Engineer: The target is the Staphylococcus aureus UPF0213 protein SAV0488: MDSHFVYIVKCSDGSLYTGYAKDVNARVEKHNRGQGAKYTKVRRPVHLVYQEMYETKSEALKREYEIKTYTRQKKLRLIKER

The starting binder is an antibody Fv: VH: EVQLVESGGGLVQPGGSLRLSCAASGFTFSSAQMNWVRQAPGKGLEWVGQILNKEYIYWTHYAESVKGRFTISRDDSKNSLYLQMNSLKTEDTAVYYCARMSLLTPSDEDYWGQGTTVTVSS VL: DIVMTQTPLSLSVTPGQPASISCKSSQSLLHEDGNTNLNWVLQKPGQSPQRLIYEVSNRDSGVPDRFSGSGSGTDFTLKISRVEAEDVGVYYCMQMGLTHTFGQGTKLEIK

Predicted structure:
């Protein structure tokens, strides 16, 4: 049984970045080392505010794309409603 | 110099099938989300469907009017987008455009082809 | 499916006069201050469509500043402050999400 995660981090400028990882804590550390993504590199530090777990990579990637289509307001509602 | 060139349009009877192609150049096709949009004679634009890139496992989405009849595919090694149209109806008569439209990076430019004409008539 | 409704469907304008096109969505596009994937697209006579405005109010490169977009919730507007002859064509609003939807189009003509 594999675990695949979709997560949201809050960046230093208050912006929200959505990503995929198998190990969310390791991925957030990679972002904070400047080795994660172009977007987050210049907006460090980042911290985790939301995550979801899926059994397959395909399910997780589809959900990641869906969340990336959300407006900021919709992402904030998602984070608060957990 | 971005180019999107559609081909494969023609006359077909109701119930028939047709495959459209779109050849892309001048941008990184393999990274792009690609779309089909159609325009019936004298009518407005109608989105047909999209196919995402490899990062998002080539996930496809379709307008309700074409679900189950049309299939979008791509071949990144040939910089080509395809639309397989089955069970064609007279209301599928339109000019079909190949388009690059970017939802996740909306500030990136959109690109459109010149279109290819499909006529479904008995 | 989200339905996009444009008014008017046809518009005849004297050169130099302003024009305004309305677009309404059947459900909220969940936007605040331009964080909504609502675009404006122009199809000039005999040409392929081209995007003018993305995310409600952002002009694409090369689009004259006489074009402006605004709106929130379900109501959006494209304004042309002074219509020129080159502005003729059909204007579409378009929402983008997992699926995308165009309005019916507004034909702009010079009087």
């Amino acid at each position: 049984m594999d675990s695949h995660f979709v997560y949201i981090v809050k960046c230093s400028d208050g912006s929200l970045y959505t990503g995929y990882a198998k190990d969310v804590n390791a991925r957030v550390e990679k972002h904070n080392r400047g080795q994660g993504a172009k977007y987050t590199k210049v907006r460090r530090p980042v911290h985790l505010v939301y995550q979801e777990m899926y059994e397959t990579k395909s399910e997780a990637l589809k959900r990641e794309y869906e969340i990336k289509t959300y407006t900021r307001q919709k992402k904030l509602r998602l984070i608060k409603e957990r | 110099e971005v180019q999107l060139v559609e081909s494969g349009g023609g006359l077909v009877q109701p119930g028939g099938s047709l495959r459209l192609s779109c050849a892309a150049s001048g941008f990184t096709f393999s990274s792009a989300q690609m779309n089909w949009v159609r325009q019936a004679p004298g009518k407005g634009l109608e989105w047909v469907g999209q196919i995402l890139n490899k990062e998002y496992i080539y996930w496809t989405h379709y307008a309700e009017s074409v679900k189950g009849r049309f299939t979008i595919s791509r071949d990144d090694s040939k910089n080509s987008l395809y639309l397989q149209m089955n069970s064609l109806k007279t209301e599928d008569t339109a000019v079909y455009y190949c388009a690059r439209m970017s939802l996740l990076t909306p500030s990136d430019e959109d690109y459109w082809g010149q279109g290819t004409t499909v006529t479904v008539s008995s | 499916d989200i339905v996009m409704t444009q008014t008017p469907l046809s518009l005849s304008v004297t050169p130099g006069q302003p024009a305004s096109i309305s677009c309404k969505s059947s459900q909220s596009l969940l936007h605040e201050d331009g964080n909504t994937n609502l675009n404006w697209v122009l199809q000039k006579p005999g040409q392929s469509p081209q995007r003018l405005i993305y995310e409600v109010s952002n002009r694409d490169s090369g689009v004259p500043d006489r074009f402006s977009g605004s709106g929130s919730g379900t109501d959006f507007t494209l304004k042309i402050s002074r219509v020129e002859a080159e502005d003729v064509g059909v204007y579409y609003c378009m929402q983008m999400g997992l699926t995308h939807t165009f309005g019916q189009g507004t034909k702009l003509e010079i009087k």

Where do they meet?

Analyst: Mainly along the target helix carrying S58, K62, Y65 and K68. CDR-H2, CDR-H3 and CDR-L3 lie against it, while CDR-L1 reaches T71 and Q73 just beyond. HC and LC mark the binder's heavy and light chains, each numbered sequentially; residues without a prefix are the target's. All structures and outcomes here are computed predictions, untested by experiment.

Engineer: The first round pairs HC E55Y with LC L30K. The glutamate grazes L61, and the leucine's backbone hydrogen-bonds to T71. Does the pair make the binder stickier?

Analyst: Yes, it is predicted to be stickier, and it becomes the parent, the design that new variants are built on and compared with. HC Y55 rests against L61 and E64 and hydrogen-bonds to E64, while LC K30 has no lasting contact. The tyrosine's broader surface plausibly helps, but this round cannot separate the substitutions.

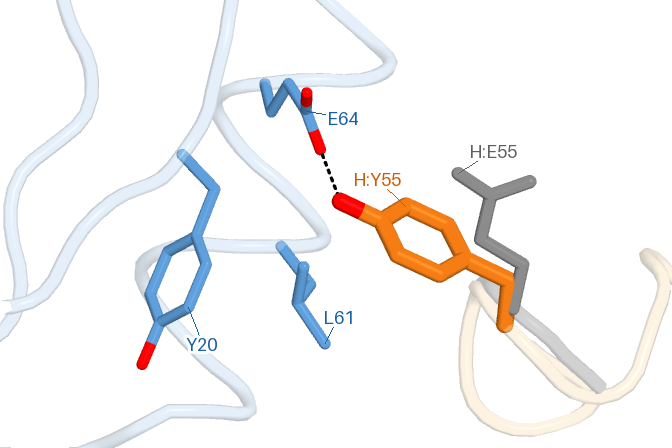
HC E55Y beside Y20, L61 and E64, with the old side chain gray, the new one orange and target residues blue. Only one of the repeated predictions is pictured each time, with dashes for its possible hydrogen bonds; a bond that most other predictions lack is treated as absent in the text.

Engineer: LC H31 lightly brushes T69, Y70, T71 and K74, and LC D33 skims Q73. Are LC H31M and LC D33N together a gain in affinity?

Analyst: No, predicted affinity is about unchanged, so the parent stays. The methionine lies against T69 and Y70, the asparagine meets Y39, and neighboring loop residues gain hydrogen bonds. HC I57 loses K62, however, so gains and losses may cancel.

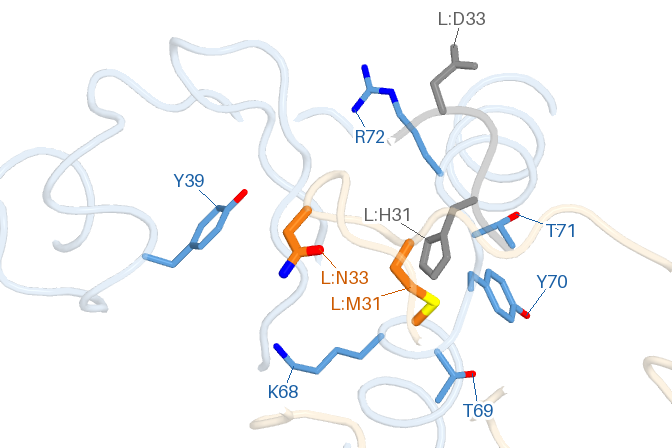
LC H31M and LC D33N near Y39 and K68 through R72, with the old binder overlaid on the new pose.

Engineer: LC K30 has no stable partner on the target. Could LC K30G boost binding?

Analyst: Yes, modelled binding improves, and the glycine is carried forward. It only grazes T69 and T71, while HC I57 gains contact with L61. Glycine may let CDR-L1 settle more comfortably, or it may help by removing a charge near a basic stretch of the target.

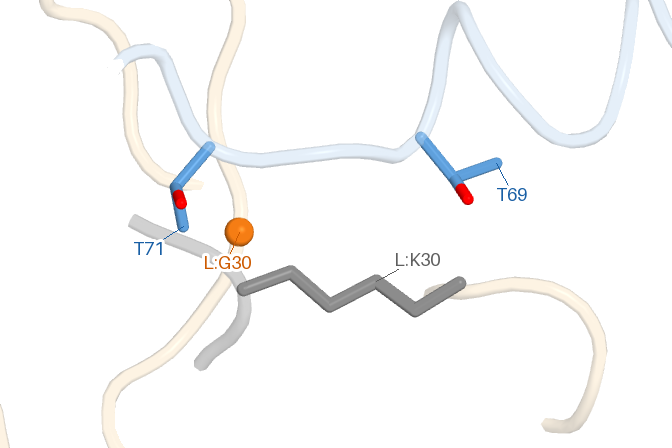
LC K30G near T69 and T71, with the old binder overlaid on the new pose.

Engineer: HC W59, in CDR-H2, lies against K62 and Y65. Which way does HC W59T shift affinity?

Analyst: Sharply downward in the prediction, so the tryptophan stays. The binder adopts a different pose, with the threonine against P45. A small side chain probably cannot replace the broad ring covering the helix.

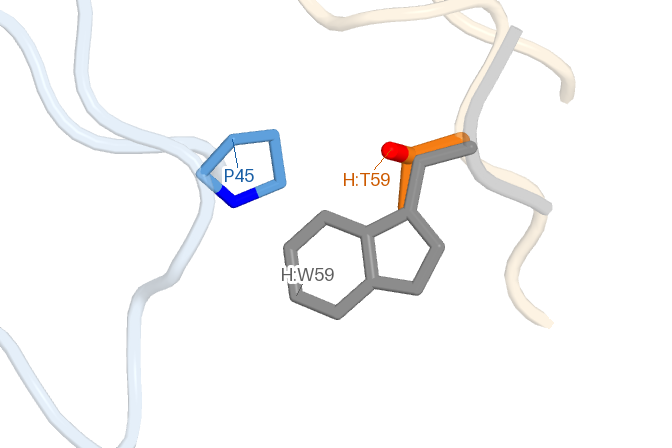
HC W59T and P45, with the old binder overlaid on the new pose.

Engineer: LC E32 skims L16, Y17, T18, K68 and K75, while LC L98, in CDR-L3, sits against Y65, E66 and T69. Do LC E32D and LC L98K make the binder stickier?

Analyst: No, it is predicted to be far less sticky, and neither is kept. The aspartate meets R72, but the lysine loses Y65 and only brushes E66 and T69. Putting a charge in place of a hydrophobic contact is a plausible cause, though either substitution could contribute.

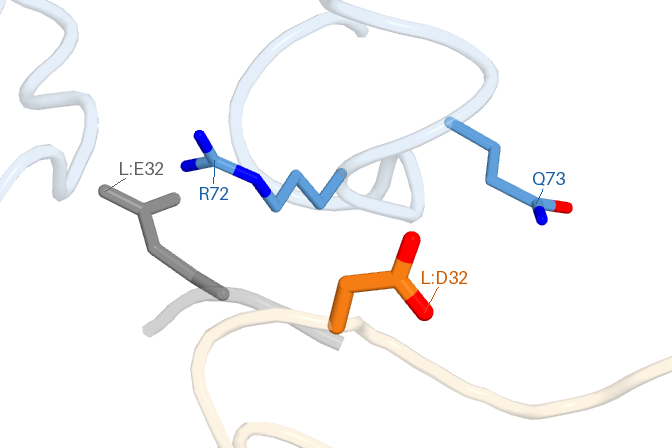
LC E32D near R72 and Q73, with the old binder overlaid on the new pose.

Engineer: LC E32 thus keeps those glancing contacts. Is LC E32Y a gain-of-affinity substitution?

Analyst: No, it probably reduces predicted affinity, and the parent stands. The tyrosine leans on K68 and hydrogen-bonds to it, but LC L98 loses E66. Accommodating the ring may cost more elsewhere than it gains locally.

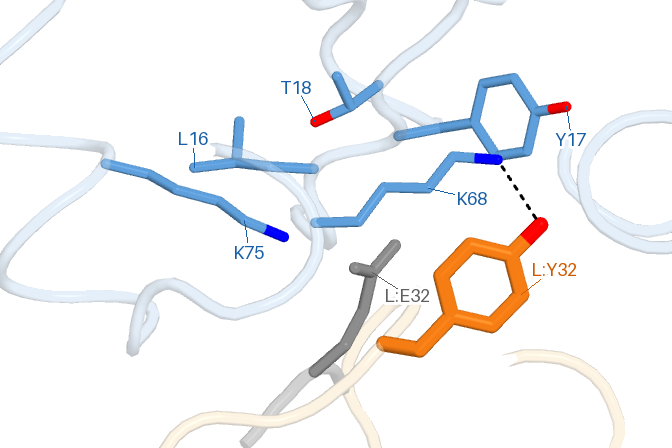
LC E32Y with L16, Y17, T18, K68 and K75.

Engineer: HC L52, in CDR-H2, rests on Y65. Could HC L52W boost binding?

Analyst: No, computed binding is much weaker, so the leucine stays. The tryptophan still reaches Y65, but the pose shifts: HC Y55 and HC I57 lose L61, and HC Y56 loses Y65. The ring seems too bulky to let its neighbors stay seated.

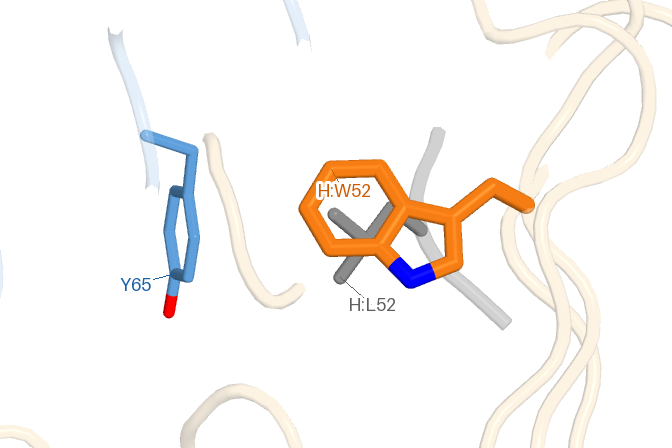
HC L52W beside Y65.

Engineer: In the current parent, LC D33 lies against Y39. Which way does LC D33N alone shift affinity?

Analyst: Slightly upward in the prediction, making this the new parent. The asparagine hydrogen-bonds to the backbone of L16. Its neutral amide can donate a hydrogen bond as well as accept one, which may suit this spot better than a carboxylate.

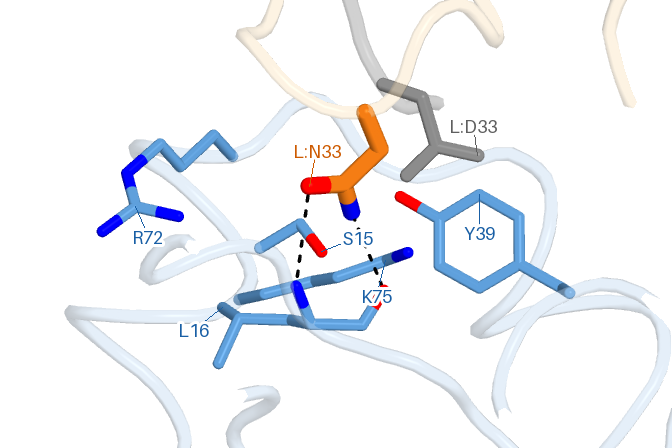
LC D33N with S15, L16, Y39, R72 and K75.

Engineer: HC Y55, in CDR-H2, sits on L61. Does reverting it with HC Y55E make the binder stickier?

Analyst: No, it is modelled as less sticky, so the tyrosine remains. The glutamate hardly reaches L61, HC Y56 loses L61 and its hydrogen bond to E64, and HC I57 loses S58. This isolates the tyrosine's value: a ring likely suits nonpolar L61, whereas a negative charge may be repelled by E64.

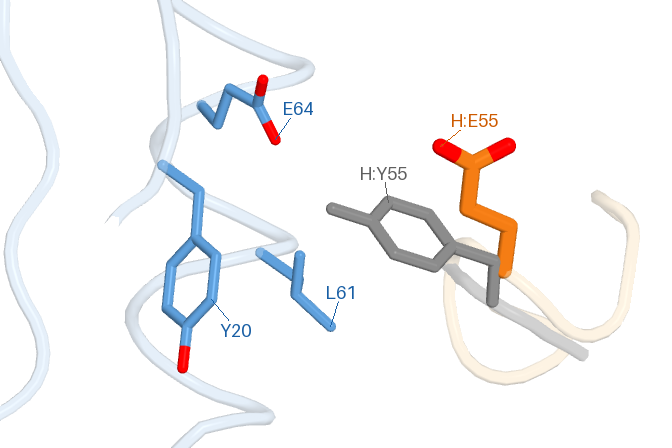
HC Y55E beside Y20, L61 and E64.

Engineer: HC Q33, in CDR-H1, hydrogen-bonds to Y65. Is HC Q33F a gain-of-affinity substitution?

Analyst: Yes, predicted affinity improves slightly, and the phenylalanine joins the parent. It packs against Y65, and contact between the rings apparently more than repays the lost hydrogen bond.

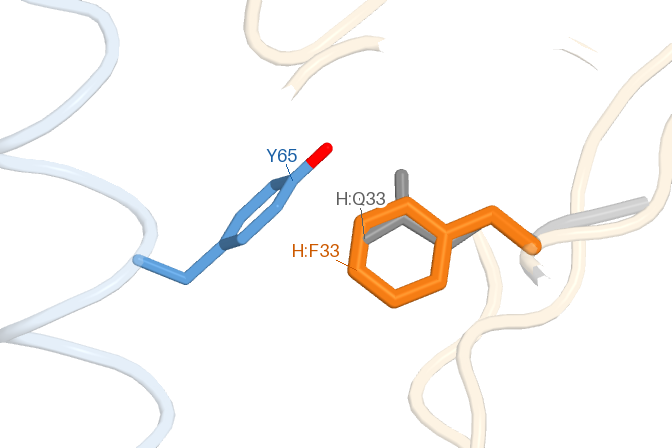
HC Q33F beside Y65.

Engineer: HC W59 still covers K62 and Y65. Could HC W59T boost binding in this parent?

Analyst: No, expected binding again falls steeply, and the substitution is dropped. The threonine loses Y65 and scarcely meets K62. HC Q50 and HC H61 pick up contacts with Y65, but these apparently cannot stand in for the tryptophan.

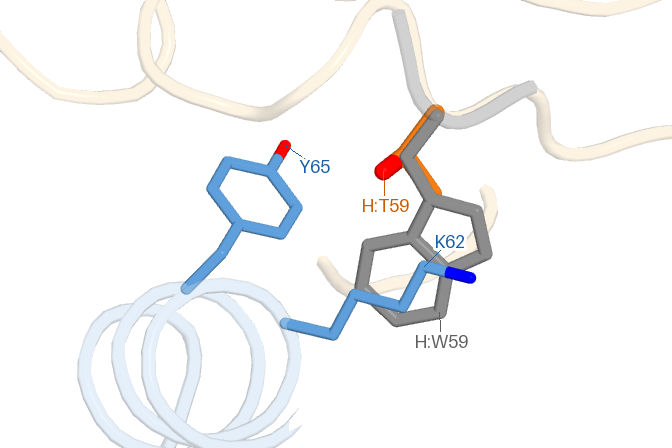
HC W59T beside K62 and Y65.

Engineer: LC E32 now lies against R72 and forms a salt bridge with it. Which way does LC E32D alone shift affinity?

Analyst: Neither way; predicted affinity is about level, and the parent stays. The aspartate keeps the bridge, which may be why, and adds contacts with S15 and L16 to no clear benefit. This points toward LC L98K as the cause of that earlier pair's drop, although the parent has changed since.

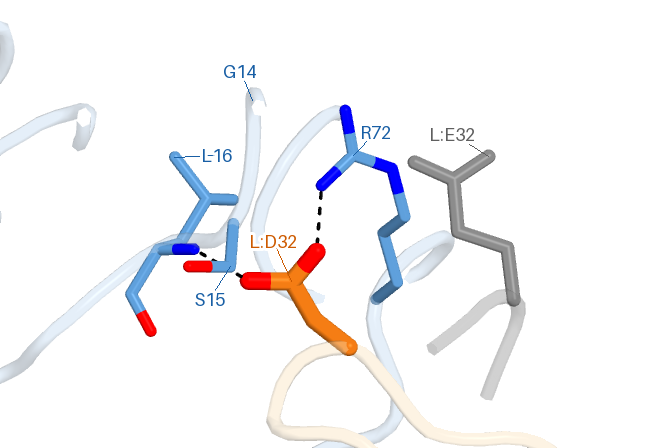
LC E32D with G14, S15, L16 and R72, with the old binder overlaid on the new pose.

Engineer: LC G30 grazes T71 and R72, and LC H31 rests on T71. Do LC G30K and LC H31M make the binder stickier?

Analyst: No, it is predicted to be far less sticky, so both are discarded. The new residues only brush the stretch from K68 to R72, and HC L104 loses K68. That fits the earlier preference for glycine over lysine, but the methionine's share is unresolved.

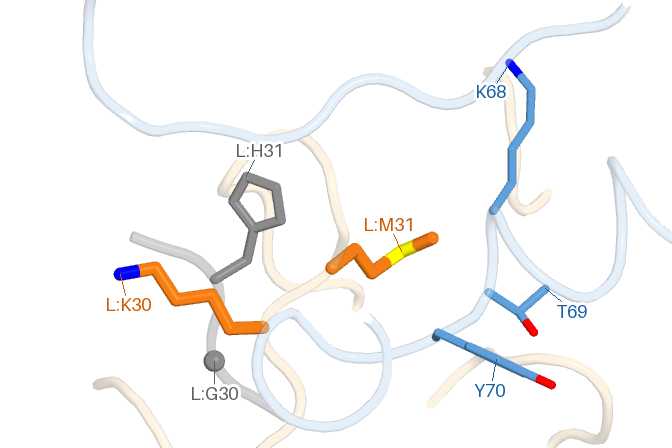
LC G30K and LC H31M near K68, T69 and Y70, with the old binder overlaid on the new pose.

Engineer: HC Q50, in CDR-H2, only just reaches Y65. Is HC Q50Y a gain-of-affinity substitution?

Analyst: No, it reduces computed affinity, and the glutamine stays. The tyrosine settles against Y65 and CDR-L1 gains hydrogen bonds to the target backbone, so the contacts do not explain the loss.

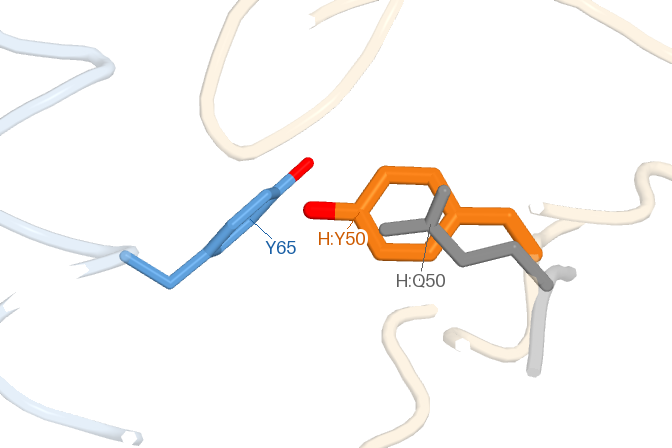
HC Q50Y beside Y65.

Engineer: HC L52 still rests on Y65. Could HC L52K boost binding?

Analyst: No, predicted binding is much weaker, leaving the parent unchanged. The lysine also touches Y65, but HC Y56 loses L61. Burying a charge where leucine fits is probably costly.

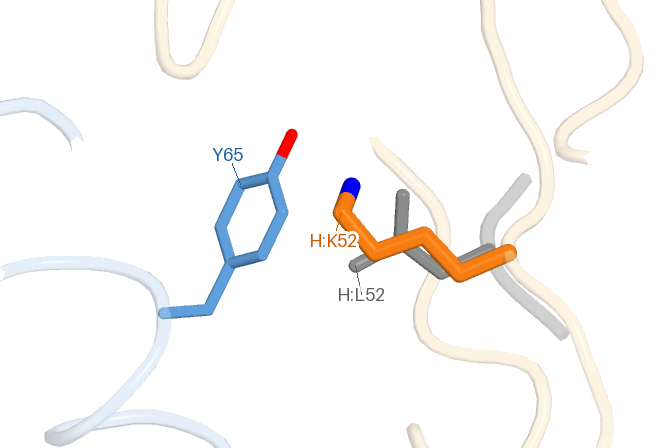
HC L52K beside Y65.

Engineer: Which design ranks best overall?

Analyst: The one carrying HC Q33F, HC E55Y, LC L30G and LC D33N. It is predicted to bind far better than the start, with a confidently modelled interface: VH: EVQLVESGGGLVQPGGSLRLSCAASGFTFSSAFMNWVRQAPGKGLEWVGQILNKYYIYWTHYAESVKGRFTISRDDSKNSLYLQMNSLKTEDTAVYYCARMSLLTPSDEDYWGQGTTVTVSS VL: DIVMTQTPLSLSVTPGQPASISCKSSQSLGHENGNTNLNWVLQKPGQSPQRLIYEVSNRDSGVPDRFSGSGSGTDFTLKISRVEAEDVGVYYCMQMGLTHTFGQGTKLEIK

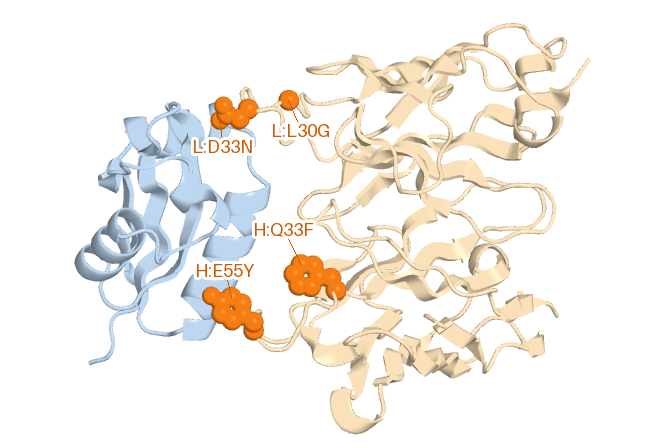
The whole final complex, with the target pale blue, the binder pale orange and side chains that differ from the start as orange spheres.

Engineer: What does this target want from a binder?

Analyst: The predictions favor a hydrophobic, aromatic enclosure around Y65, formed by HC F33, HC L52, HC Y56, HC W59, HC L103, HC L104 and LC L98. Within it, HC 59 prefers a broad ring that also covers K62, and HC 52 a medium-sized nonpolar side chain. Alongside, HC Y55, HC Y56 and HC I57 cover L61. At the polar edge, they favor glycine at LC 30, either acidic residue at LC 32 facing R72, and, slightly, asparagine at LC 33.

They disfavor shrinking HC 59, bulk or positive charge at HC 52, glutamate at HC 55 and tyrosine at HC 50. Lysine at LC 30 trails glycine, and lysine at LC 98 and tyrosine at LC 32 are probably best avoided too.